# Nanobody mutations against TsaE

The target was tRNA threonylcarbamoyladenosine biosynthesis protein TsaE from the Patescibacteria group.

Target sequence: MSDMASVSKISRSKKETEEIARGFLRRVLFSRIRKRAIVVGLSGELSAGKTAFVQAVGKLLRIKRKMPSPTFVIIRRYPLQGEPIENLFHLDAYRLKSGQELLYLGWREIIKNPKNLVLLEWPERVAKVMPKSHHQIEISHIEKGRRGFKIKYV

Starting nanobody, numbered sequentially: QVQLVESGGGLVQAGGSLRLSCAASGSTVSNLDIGWYRQAPGKQREVVATSTFDAFTSYADSVKGRFTISRDNDKNTVDLQMNNLKPEDTADYYCRAYDDYIIPNSPSYWGQGTQVTVSS

All structures and changes in binding reported here were predicted, not measured.

## Candidate 1: I103T

Binder I103, in CDR3, rested against target R62. The I103T variant was predicted to bind more strongly than the starting design and became the reference. T103 only grazed target L60 and R62, so its contacts did not explain the gain, though a smaller, polar residue may have suited the charged neighbor.

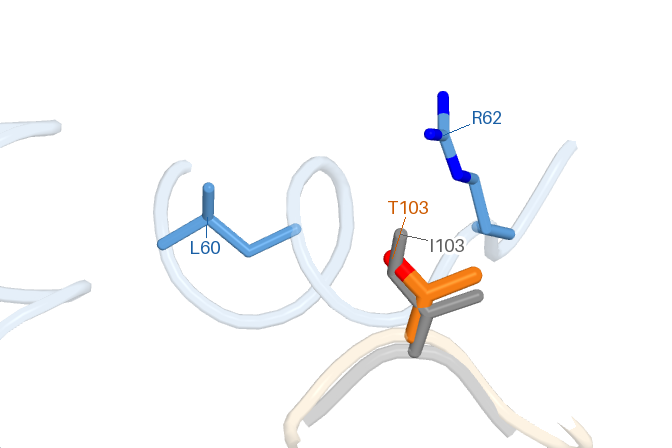
I103T near target L60 and R62, with the old side chain gray, the new one orange and target residues blue. Here and below, any dashes link polar atoms that lie close in one sampled model; the description keeps to bonds found in a majority of the models.

## Candidate 2: G35Y

Binder G35, in CDR1, lightly touched target F30. For predicted binding, G35Y was severely detrimental. The complex could not be modelled reliably, perhaps because a tyrosine ring needed space that glycine had left open.

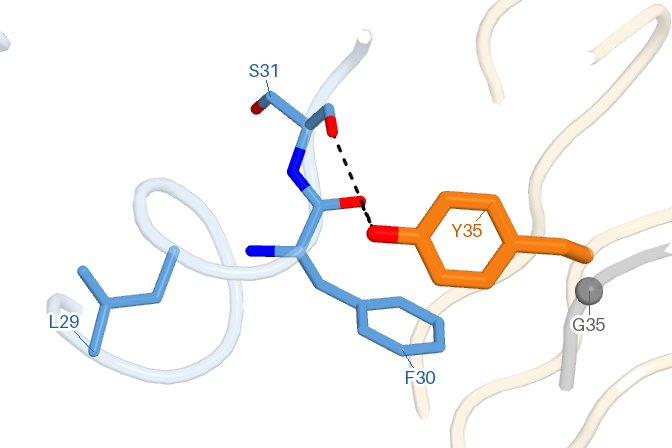
G35Y with target L29, F30 and S31.

## Candidate 3: F53N

Binder F53, in CDR2, lay against target G23 and R26. F53N was expected to weaken binding greatly. N53 still met R26 but not G23, while binder N31 lost its backbone hydrogen bond to R26 and binder D54 its salt bridge to target R27. Asparagine was probably too small to cover this stretch of helix.

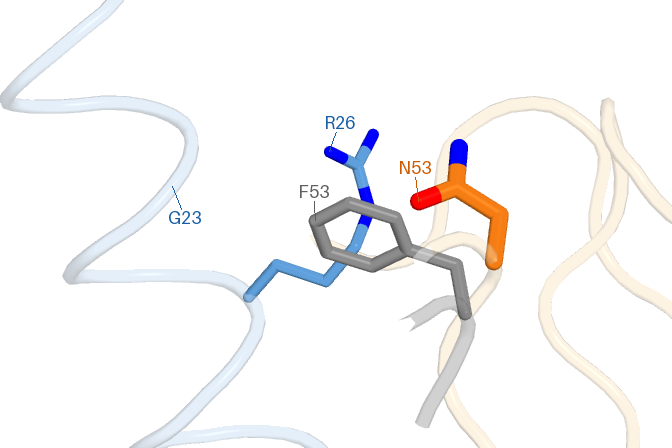
F53N with target G23 and R26.

## Candidate 4: D33N/F56W/S58G/D100P

Binder D33 formed a salt bridge with target R26 and touched F30, while binder D100 paired with target R22. In CDR2, F56 leaned on target R27 and S58 brushed S31 and I33. The variant's modelled grip loosened sharply. No dependable pose emerged. Removing acids that faced arginines was a plausible cause, but no mutation could be singled out.

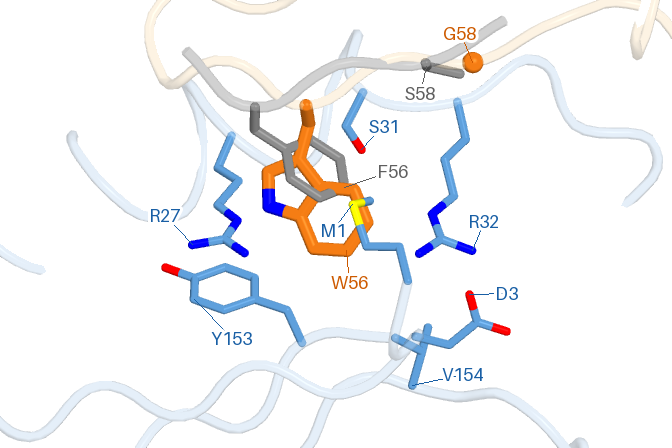
F56W and S58G with target residues including R27, S31 and R32.

## Candidate 5: L32M/I34F/D54L/Y101Q

In CDR1, L32 grazed target R26 and I34 grazed F30. Binder D54 paired with target R27, and binder Y101 lay against L29, F30 and P84, hydrogen-bonding to the L29 backbone. When these mutations entered the reference, predicted binding was much weakened. The binder's placement became uncertain, possibly through loss of the aromatic ring or the salt bridge.

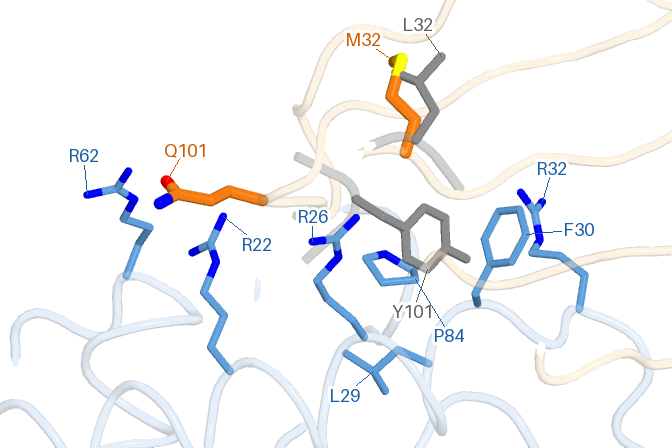
Y101Q and L32M laid onto the earlier pose, with target residues including R26, L29, F30 and P84.

## Candidate 6: T50L/Y101W/I102L/P104R

Binder T50 and Y101 both met target F30. Further along CDR3, I102 nestled among target R22, L25, R26, L29 and L60, and P104 touched L61. The variant was predicted to bind far more weakly than the reference. With no trustworthy pose, the cause stayed open, although reshaping several nonpolar contacts together may have spoiled the fit.

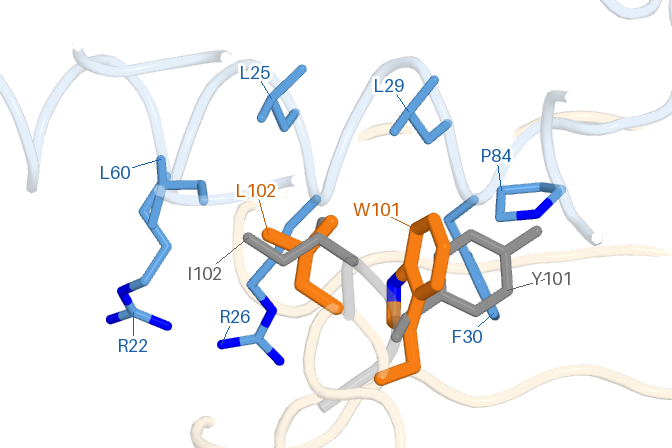
I102L and Y101W with target residues including L25, L29, F30 and L60.

## Candidate 7: F53R/D54E/F56H/S58G

In CDR2, F53 covered target G23 and R26, D54 and F56 engaged R27, and S58 skimmed S31 and I33. For predicted binding, the combination was beneficial, and it became the reference, with I103T retained.

R53 lay against target R26 despite their shared charge, E54 formed a salt bridge with R26, H56 kept the R27 contact, and G58 made no lasting contact. Binder D33 and T52 closed in on R26, and T50 gained a hydrogen bond to the target F30 backbone. Binder D100 and I102 let go of target R22, and N31 lost its bond to R26. Closer enclosure of R26 may have outweighed these losses, but the credit belonged to the set.

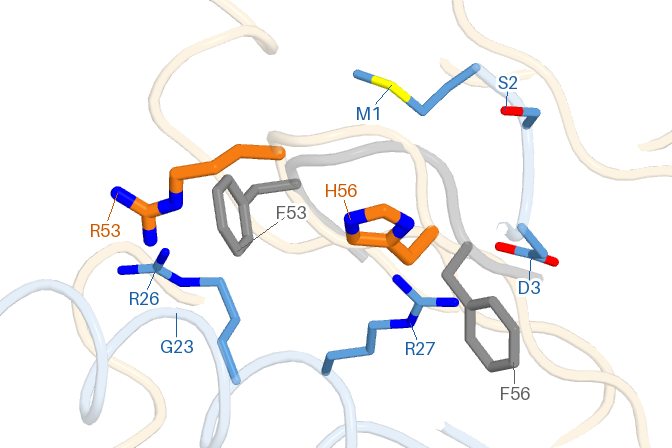
F56H and F53R with target residues including G23, R26 and R27.

## Candidate 8: I34A/T50Y/H56E/P104M

Binder I34 grazed target F30, and T50 both touched it and bonded to its backbone. Binder H56 met target R27, and P104 met L61 and R62. The mutations were expected to weaken binding substantially. No reliable arrangement was found. Crowding at binder position 50 or loss of proline's rigidity might have contributed.

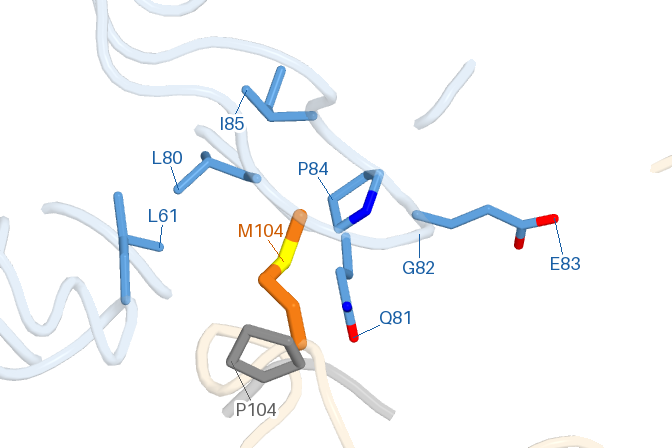
P104M with target L61 and the loop from L80 to I85.

## Candidate 9: R53K

Binder R53 lay against the like-charged target R26. The predicted grip of the R53K variant loosened. K53 kept that contact and binder D100 gained salt bridges to target R22 and R26, but binder D33 and T52 packed less against R26 and I102 left L60. Arginine's flat end, like the earlier phenylalanine ring, may have covered R26 better than lysine or asparagine could.

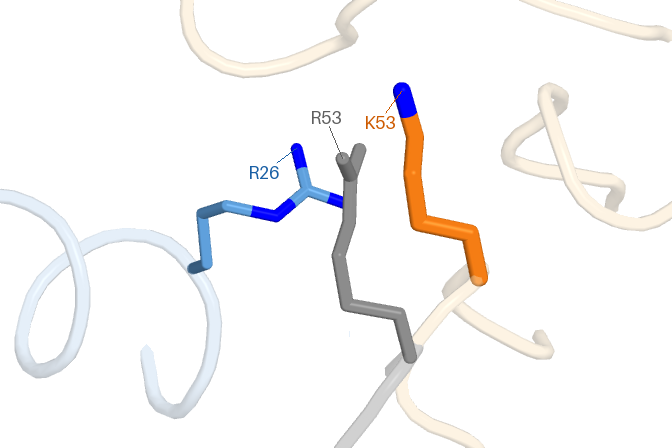
R53K with target R26.

## Candidate 10: Y98V

Binder Y98, in CDR3, pressed against target F30. When Y98V was introduced, computed binding was greatly weakened. V98 hardly reached F30, suggesting that a large aromatic side chain was needed to span the gap.

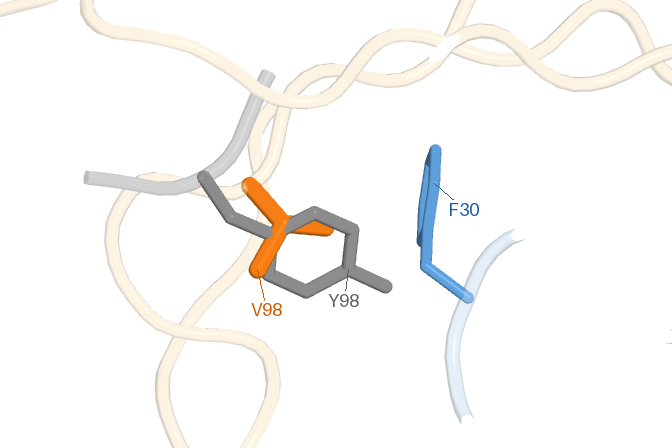
Y98V with target F30.

## Candidate 11: G58V

Binder G58, in CDR2, had no persistent target contact. The G58V variant was predicted to bind more weakly than the reference. V58 reached target R32 and no contacts were lost, which left the decline unexplained. A branched, nonpolar group may have been a poor neighbor for arginine.

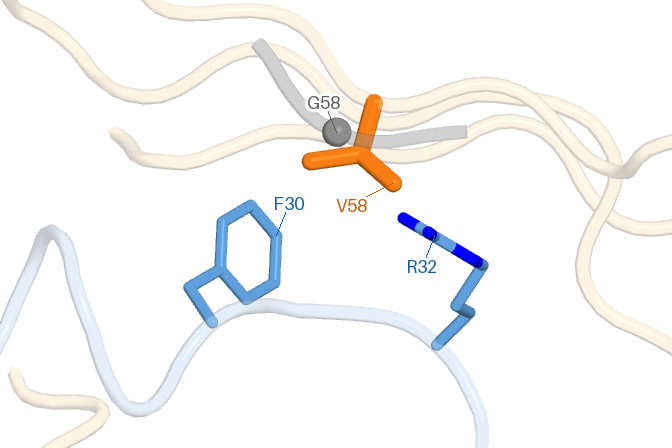
G58V with target F30 and R32.

## Candidate 12: I34M/G35I/T50W/E54W

Binder I34, G35 and T50 all bordered target F30, and E54 paired with target R26. For modelled binding, the combination was highly detrimental. It gave no credible pose. Added bulk around F30 and removal of the acid were both possible causes.

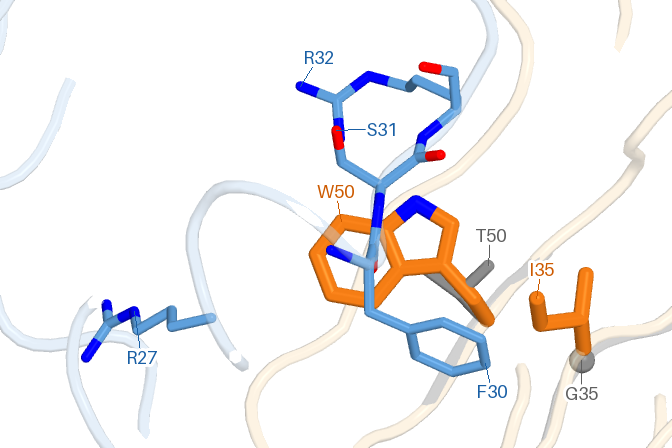
T50W and G35I laid onto the earlier pose, with target R27, F30, S31 and R32.

## Candidate 13: D100Y

Binder D100, in CDR3, no longer held a steady target contact. D100Y was expected to weaken binding markedly. Y100 found no stable partner either, but its neighbors shifted: Y101 traded target P84 for R26, I102 traded L25 for R22, and T103 bonded to target E83. The aspartate may have helped shape the loop or offset nearby positive charge.

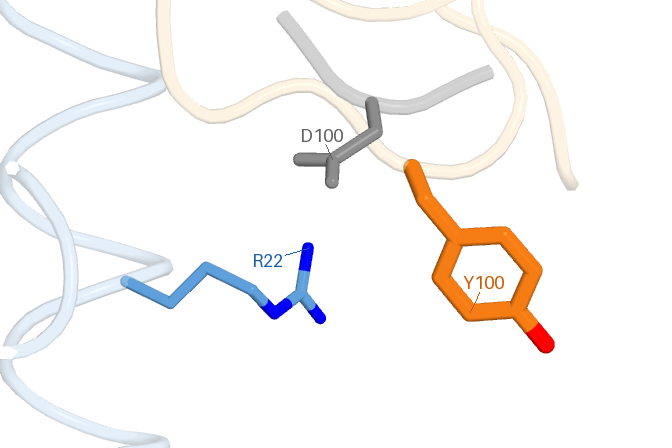
D100Y with target R22.

## Candidate 14: T50L

Binder T50, in CDR2, touched target F30 and hydrogen-bonded to its backbone. The modelled grip of the T50L variant loosened drastically. L50 still met F30 but lacked the bond. Despite gains by binder D100 and I102, Y98 lost target F30, V47 lost I33, and T103 lost a hydrogen bond to R62. The larger side chain probably displaced the surrounding contacts.

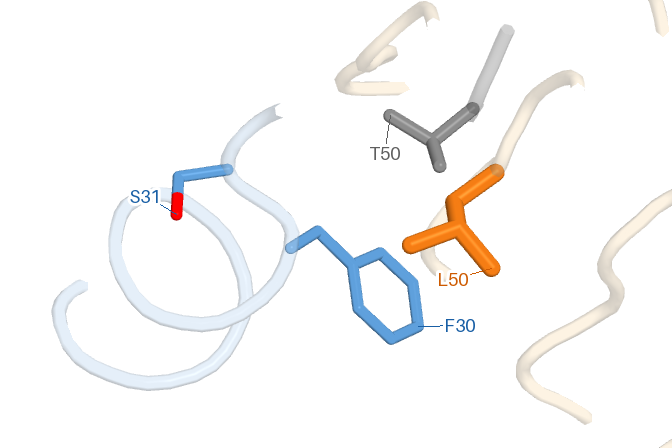
T50L with target F30 and S31.

## Candidate 15: T50I/Y59V/D100K/N105A

Binder T50 held target F30, N105 brushed target Q81 and G82, and Y59 and D100 had no steady partners. With these mutations in the reference, predicted binding was severely weakened. The pose was unresolved. Positions 50 and 100 had each proved sensitive alone, but their roles here could not be separated.

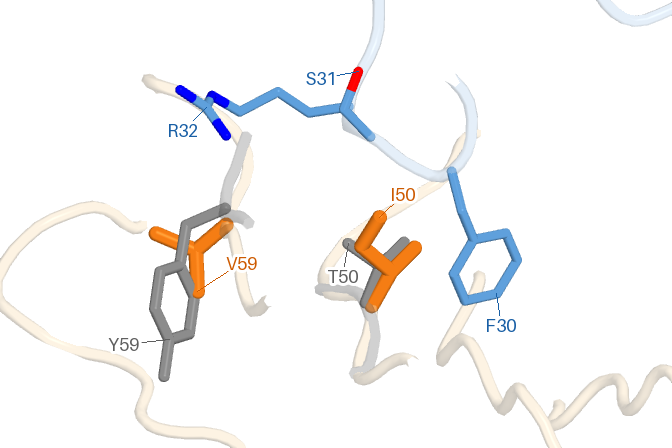
T50I and Y59V laid onto the earlier pose, with target F30, S31 and R32.

## Candidate 16: T103L

In this reference, binder T103 touched and hydrogen-bonded to target R62. The T103L variant was predicted to bind more weakly. L103 kept the contact without the bond, and gains by binder D100 and I102 did not compensate. As with the original isoleucine, a nonpolar residue seemed to suit R62 less well than threonine.

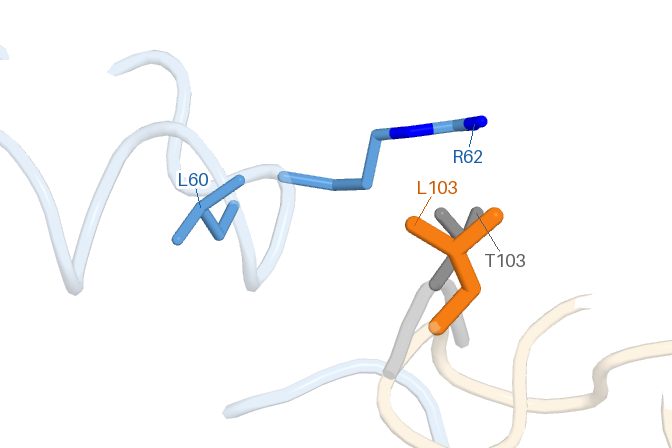
T103L with target L60 and R62.

## Candidate 17: Y59E

Binder Y59, in CDR2, made no sustained target contact. For predicted binding, Y59E was essentially neutral, and it was not carried forward. E59 formed a backbone hydrogen bond with target R32, while binder T50 lost its bond to F30. These changes may have cancelled.

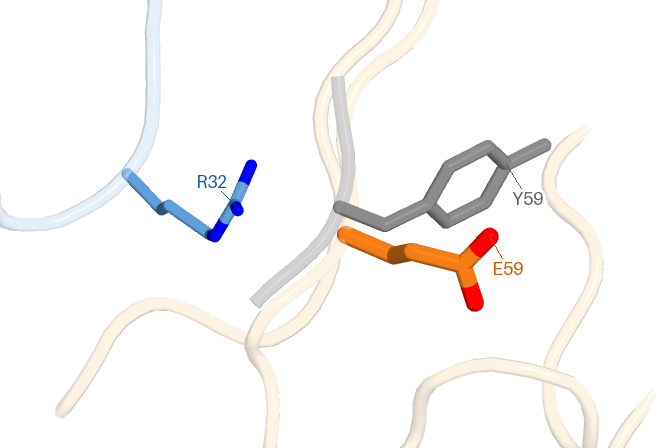
Y59E with target R32.

## Final design and target preferences

The best design was candidate 7, carrying F53R/D54E/F56H/S58G/I103T. Its predicted binding was far better than the start's, with moderate confidence in the interface.

Final sequence: QVQLVESGGGLVQAGGSLRLSCAASGSTVSNLDIGWYRQAPGKQREVVATSTREAHTGYADSVKGRFTISRDNDKNTVDLQMNNLKPEDTADYYCRAYDDYITPNSPSYWGQGTQVTVSS

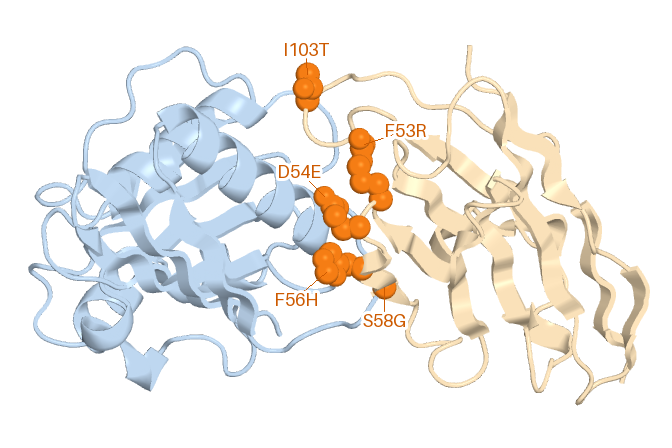
The final complex, with the target pale blue, the binder pale orange and the mutated side chains as orange spheres.

The predictions favored enclosing target F30 and R26. Around F30, the binder did best with an aromatic Y98, a small, polar T50 and no side chain at G35. R26 was met by the binder's acidic D33 and E54 and by a large, flat-ended residue at position 53, where arginine beat lysine.

In CDR3, the aromatic Y101 covered target L29, F30 and P84, the aliphatic I102 met L25, R26 and L60, and P104 met L61 and R62, although none was tested alone. Threonine was preferred at binder position 103, beside target R62, and position 59 tolerated glutamate.

The predictions argued against added bulk at binder positions 35, 50 and 58, shrinking 53 or 98, nonpolar residues at 103, and replacing D100 with tyrosine. Extra contacts, even salt bridges, did not by themselves improve predicted binding.